# Fitting a minibinder to a bacteriophage protein

Our starting design is a 68-residue minibinder with three helices, laid against a PF04883-family bacteriophage protein from Peptostreptococcaceae. Every structure and binding effect here is a prediction, plausible but unmeasured.

The target: MSVDYSQFIAFRDKFERLSNEFETFLKQFLIKQALDVLAKTKRNSPVDTGLLRNSWTIGEVVRDGDVLKVTISNPVEYAKYVEYGHIDRSHSKWINGQFMCSLSIIDVKKKMPQRFQREFETWFASFNM

The starting binder: MKEFLKEFLKKGFKGLAKYIVERMKNDEPLSIKEVKNFIARKLVEEVKAKGLKDLAEAVKEVLKEEEK

Structure prediction before any mutation:
Amino acid sequence: MSVDYSQFIAFRDKFERLSNEFETFLKQFLIKQALDVLAKTKRNSPVDTGLLRNSWTIGEVVRDGDVLKVTISNPVEYAKYVEYGHIDRSHSKWINGQFMCSLSIIDVKKKMPQRFQREFETWFASFNM
Amino acid sequence: MKEFLKEFLKKGFKGLAKYIVERMKNDEPLSIKEVKNFIARKLVEEVKAKGLKDLAEAVKEVLKEEEK
């Protein structure tokens, strides 16, 4: 082949830099969404269980294979029963869950496509390509 | 050639953003490997569409590291 590779080497370097910066942008975007979920989950948690409300946390962005993930969790053992519901001690009544985290995730996920598009356009406009 | 590659990068990343938005709407996961490969495959296809098969093979070789 008699193609001048210097232009393609420069392209590869620029492609690698943009790809790394885009991955950083994706991680920052996911962290922002997870923080919004965290804030909503805390606000919707029952007030009379201050331990429950204050124990919601987020983890770091991690790669699971090729997928980026952020986990929202609560180490309080009874949190799952408040979130998902349970049967009372007499086994005669279902007590409905409050779905503080689940509904917050659903709400943020509905907003993510528009948020991503706006933030991507801002991020991408900052490049002199 | 330089302007072609620059315009391709702009189109490629904009197309990638649309792809990602559609995956978010469908509650589908984002694969970092698929994201990086999307742009590489689109470049090879665009060069082939212009009838530059030798150039497409050169581009493929330069970008081959992104799949490993």

The binder's first helix runs along a hydrophobic face that includes the target's Phe11, Phe22, Phe116 and Phe124. Its second reaches the target's Glu23 and the loop around Asp66, and its third rests on the target's Phe8, Phe11 and Phe15. Each round swaps binder residues in the working design, our best so far.

## Round 1: Leu30Lys/Leu55Phe/Val62Met

Leu30 grazes the target's Asp66 and Val67, while Leu55 and Val62 both lean on its Phe8. The variant scores far below the working design and has no reliable placement. Two larger side chains may crowd Phe8, but we cannot separate the swaps.

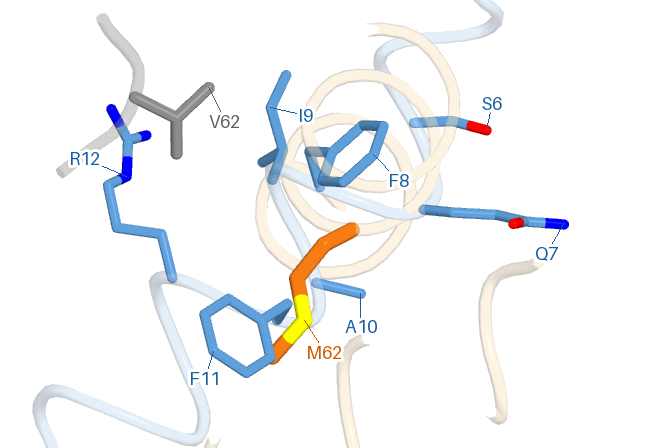
Val62Met, overlaid on the earlier pose near target Phe8 and Arg12, with the old side chain gray, the new orange and target residues blue. Each close-up shows one of several predicted models, with close polar atoms joined by dashes; only those that persist from model to model count as bonds in the text.

## Round 2: Leu16Arg/Ser31Lys/Glu57Asp

Leu16 lies against the target's Phe22, Ser31 brushes its Asp66, and Glu57 has no lasting contact. Together the swaps are expected to hurt. The pose becomes uncertain, though a bulky, charged arginine could sit poorly beside Phe22.

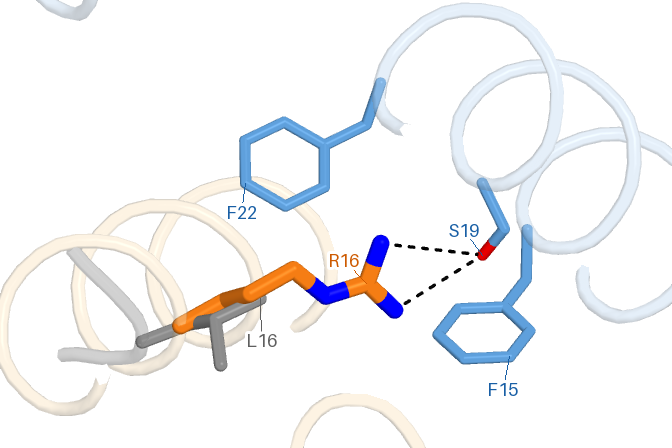
Leu16Arg beside target Phe15, Ser19 and Phe22.

## Round 3: Phe13Leu/Leu30Met/Ile39Ala

Phe13 spans the target's Leu18, Phe22 and Phe124, Ile39 meets its Phe15, and Leu30 hardly reaches it. This combination scores below the working design. No dependable pose emerges; shrinking two hydrophobic side chains perhaps leaves gaps.

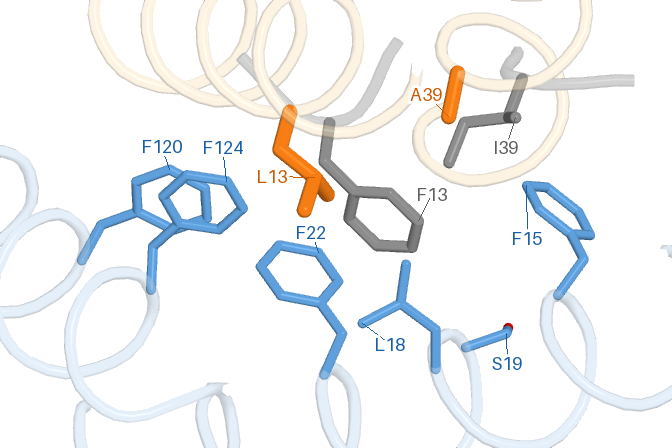
Phe13Leu/Ile39Ala among target Phe15, Leu18, Phe22 and Phe124.

## Round 4: Leu30Gln/Glu57Asp/Val62Glu

Of these three, only Val62 has firm contacts, with the target's Phe8 and Arg12. We expect the set to hurt. Glutamate might pair with Arg12, but nothing in this unsettled model establishes that, or identifies a culprit.

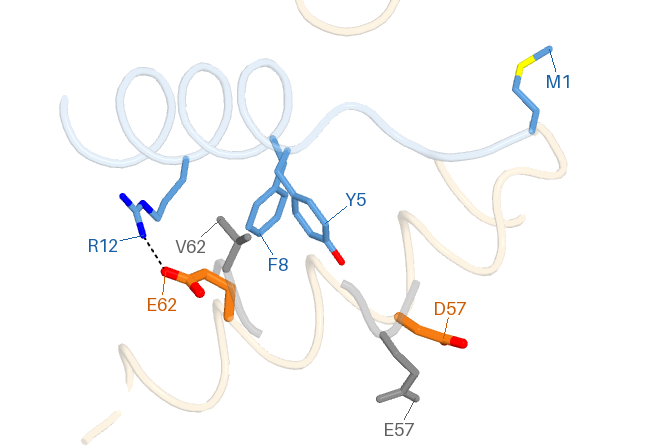
Val62Glu/Glu57Asp with target Tyr5, Phe8 and Arg12.

## Round 5: Met24Val

Met24 nestles among the target's Phe29, Met112, Pro113 and Phe116. With valine, the design scores far below the working one, and its placement becomes doubtful. A short, branched side chain probably cannot fill the hollow that flexible methionine reaches into.

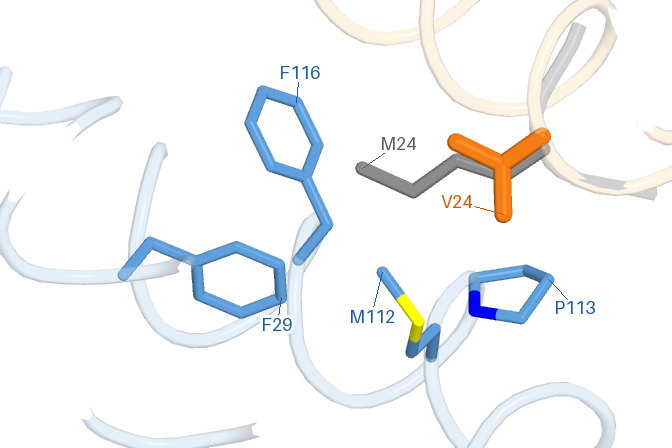
Met24Val amid target Phe29, Met112, Pro113 and Phe116.

## Round 6: Lys36Met

Lys36 forms a salt bridge with the target's Glu23. The swap is expected to hurt, and it yields no trustworthy pose. Methionine keeps much of lysine's length without its charge, so the charge pair likely matters.

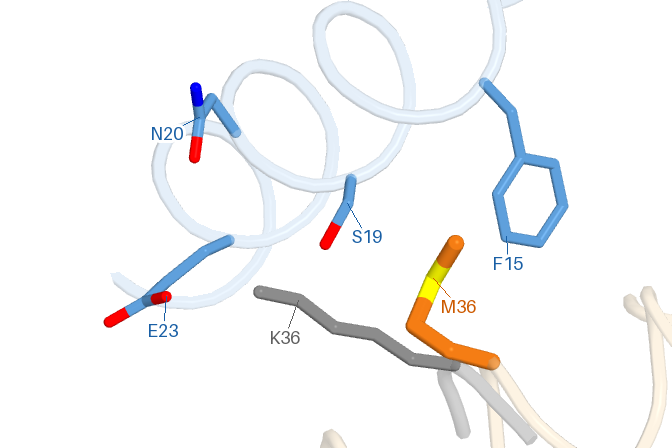
Lys36Met near target Ser19, Asn20 and Glu23.

## Round 7: Ala17Ser/Leu30Ala/Val62Ala

Ala17 touches the target's Phe120, Leu30 skims its Asp66 loop, and Val62 meets its Phe8 and Arg12. The result scores below the working design, with no clear pose. Lost hydrophobic surface may contribute. Every Val62 swap has come with a Leu30 swap, so neither can be blamed alone.

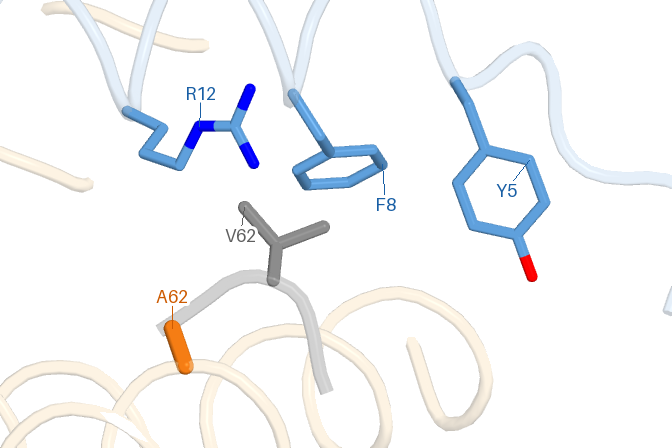
Val62Ala, overlaid on the earlier pose by target Tyr5, Phe8 and Arg12.

## Round 8: Leu9Ile/Lys25Arg/Leu55Arg

Leu9 contacts the target's Phe11, Lys14 and Met129, Lys25 its Pro113, and Leu55 its Val3 and Phe8. The variant scores about level, so we keep the starting design.

Ile9 shifts to the target's Leu18 and Phe124, Arg25 retains Pro113, and Arg55 only grazes Phe8. The binder's Ala58 picks up Phe8, possibly compensating.

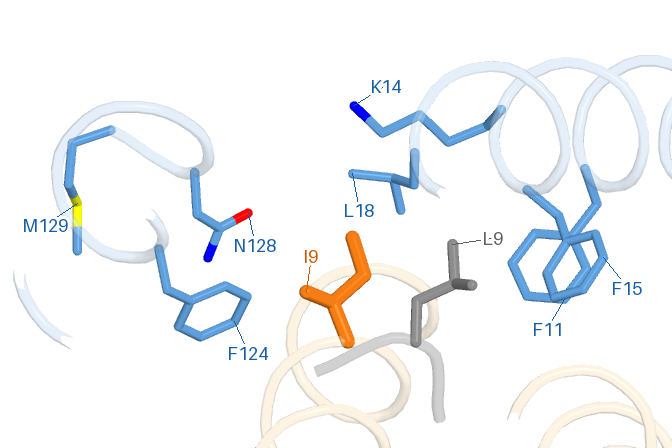
Leu9Ile among target Phe11, Lys14, Leu18, Phe124 and Met129.

## Round 9: Ser31Asn

Ser31, in the loop before the second helix, makes only glancing contact with the target's Asp66. Asparagine scores above it, and this becomes our working design.

Asn31 settles against Asp66, and the binder's neighboring Leu30 gains the target's Leu26. The slightly longer polar side chain may seat the two loops together better.

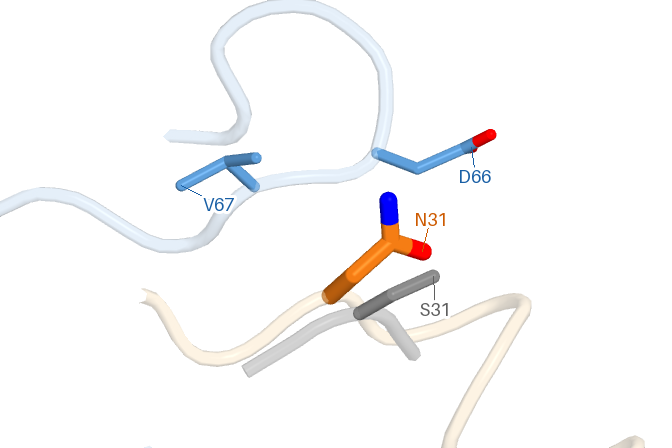
Ser31Asn beside target Asp66 and Val67.

## Round 10: Lys2Met/Leu16Gly/Leu63Arg

In the working design, Lys2 hydrogen-bonds to the target's Ser2 backbone and touches its Gln7. Leu16 rests on the target's Phe22, and Leu63 on its Phe15. These swaps are expected to help greatly, and all three go forward.

Met2 packs against Gln7 and adds a backbone hydrogen bond to it. Gly16 and Arg63 make no lasting target contact, but the binder's Leu9 gains the target's Leu18, and Ile20 its Leu26. Removing bulk at position 16 might let the helix settle, which would also fit arginine's showing there, though no swap is isolated.

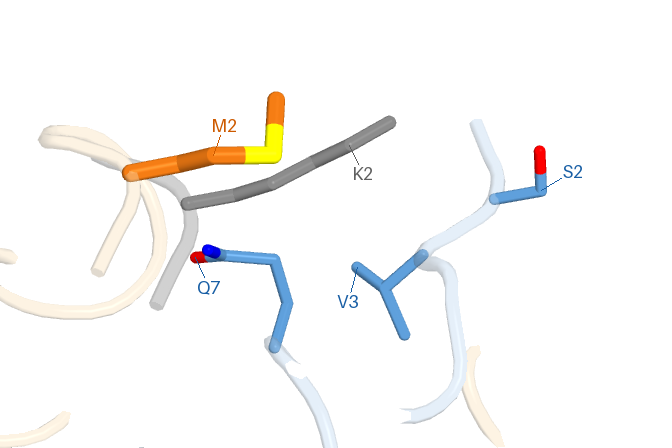
Lys2Met near target Ser2, Val3 and Gln7.

## Round 11: Phe13Tyr

Phe13 now touches the target's Phe15, Leu18, Ser19, Phe22 and Phe124. Tyrosine is expected to make little difference, and phenylalanine stays.

The ring keeps its hydrophobic neighbors, and Tyr13 hydrogen-bonds to the target's Ser19 backbone. Burying a hydroxyl may cost about what that bond repays.

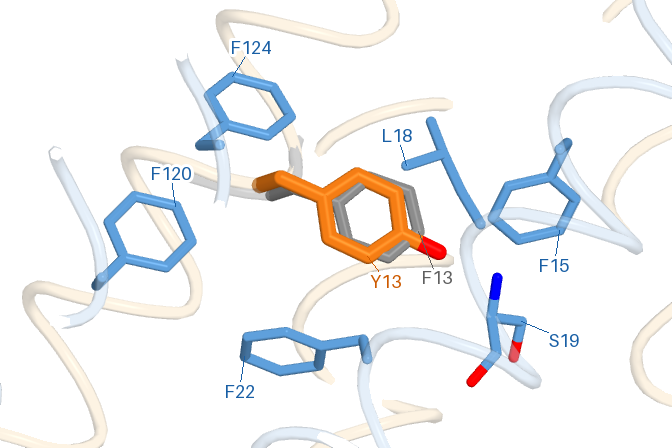
Phe13Tyr among target Phe15, Leu18, Ser19, Phe22 and Phe124.

## Round 12: Leu9Lys/Lys10Glu/Lys25Arg

Leu9 lies among the target's Phe11, Lys14, Phe15 and Leu18, Lys10 meets its Phe124 and Met129, and Lys25 its Pro113. We expect this trio to hurt badly.

Lys9 turns toward the target's Phe124 and Phe127, Glu10 loses Met129, and Arg25 keeps Pro113. Charge at a hydrophobic site is the natural suspect, since isoleucine at position 9 and arginine at 25 were tolerated earlier, but Glu10 may share the blame.

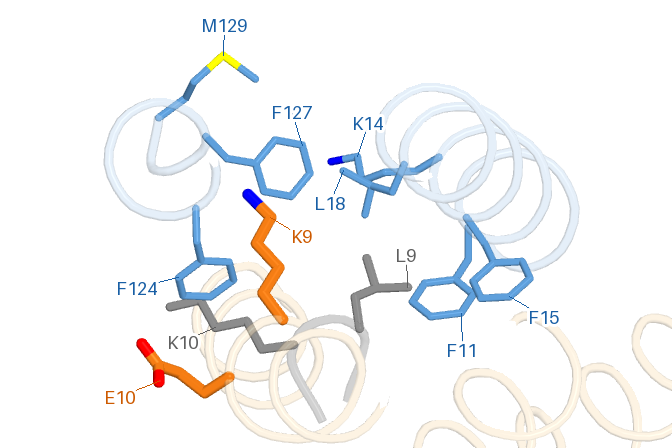
Leu9Lys/Lys10Glu with target Phe11, Leu18, Phe124, Phe127 and Met129.

## Round 13: Phe4Leu

Phe4 covers the target's Met1 and Val3. Leucine scores below it. Leu4 keeps only the Met1 contact, and the binder's own Met1 leaves the target's Ala10, Phe11 and Lys14. The broad ring probably helps organize this end of the interface.

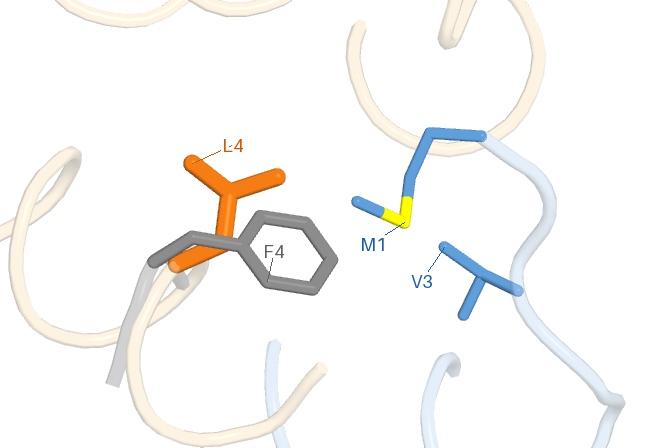
Phe4Leu against target Met1 and Val3.

## Round 14: Met1His

The binder's Met1 rests on the target's Ala10, Phe11 and Lys14. Histidine scores about the same and is not kept.

His1 merely brushes the target's Gln7. The binder's Met2 moves to Ala10, and its Glu61 forms a salt bridge with the target's Arg12, perhaps offsetting the loss.

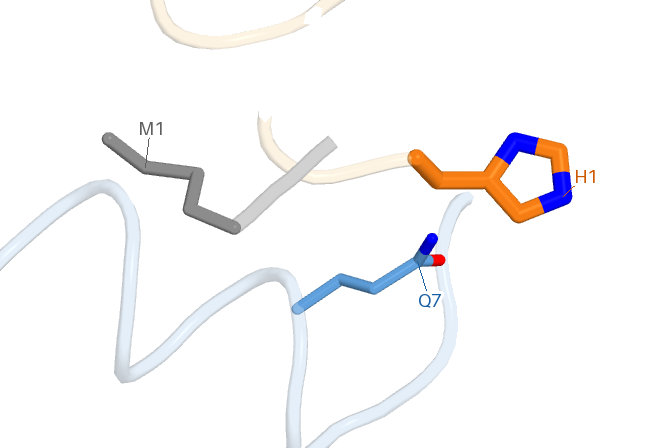
Met1His near target Gln7, with the old binder overlaid on the new pose.

## Round 15: Val35Met

Val35, in the second helix, sits against the target's Phe22. Methionine scores far below it.

Met35 still touches Phe22, so the local contacts do not explain the drop. The binder's distant Met2 loses the target's Gln7, hinting that extra length here shifts the whole fit.

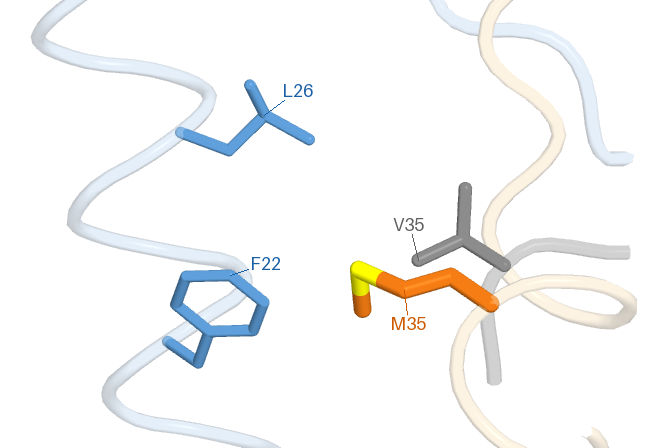
Val35Met beside target Phe22 and Leu26.

## Round 16: Lys14Glu/Asn31Ser/Val59Leu

Lys14 touches the target's Phe124, Asn31 its Asp66, and Val59 its Phe11 and Phe15. The combination is expected to hurt, so the working design stands.

Glu14 and Ser31 keep their partners, but Leu59 loses Phe15 and the binder's Ile32 no longer packs against Asp66. Undoing Ser31Asn plausibly contributes, although the other swaps may too.

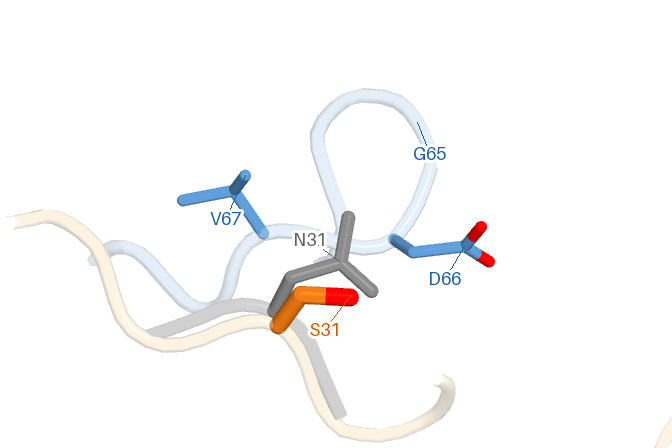
Asn31Ser by target Gly65, Asp66 and Val67.

## What the target wants

The best design carries Lys2Met/Leu16Gly/Ser31Asn/Leu63Arg and scores far above the start, with a confidently predicted interface.

Its sequence: MMEFLKEFLKKGFKGGAKYIVERMKNDEPLNIKEVKNFIARKLVEEVKAKGLKDLAEAVKEVRKEEEK

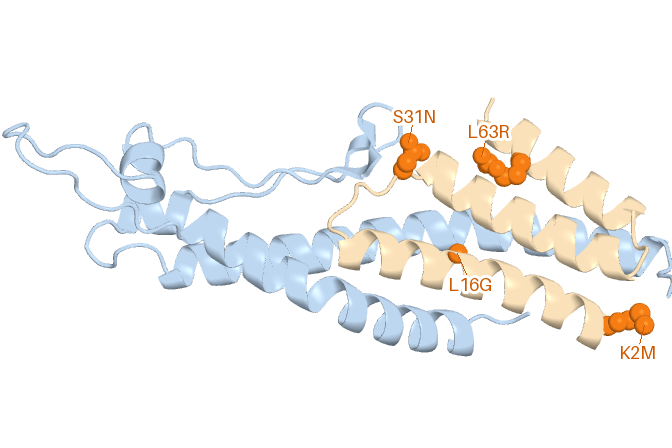
The final complex, with the target pale blue, the binder pale orange and the changed side chains as orange spheres.

The predictions favor closely fitted hydrophobic side chains along the target's phenylalanine-rich face. On the binder, that means a broad ring at 4, leucine or isoleucine at 9, an aromatic at 13, long methionine at 24 and compact valine at 35. At the polar edge, they favor positive Lys36 opposite the target's Glu23, and Asn31 against its Asp66. Met2, Gly16 and Arg63 are supported only as a set, while position 1 looks forgiving.

The models argue against shortening positions 4 or 24, lengthening 35, removing the charge at 36 and, less certainly, putting charge at 9. Even where the surface is hydrophobic, predicted binding seems to depend on the side chain's size and shape.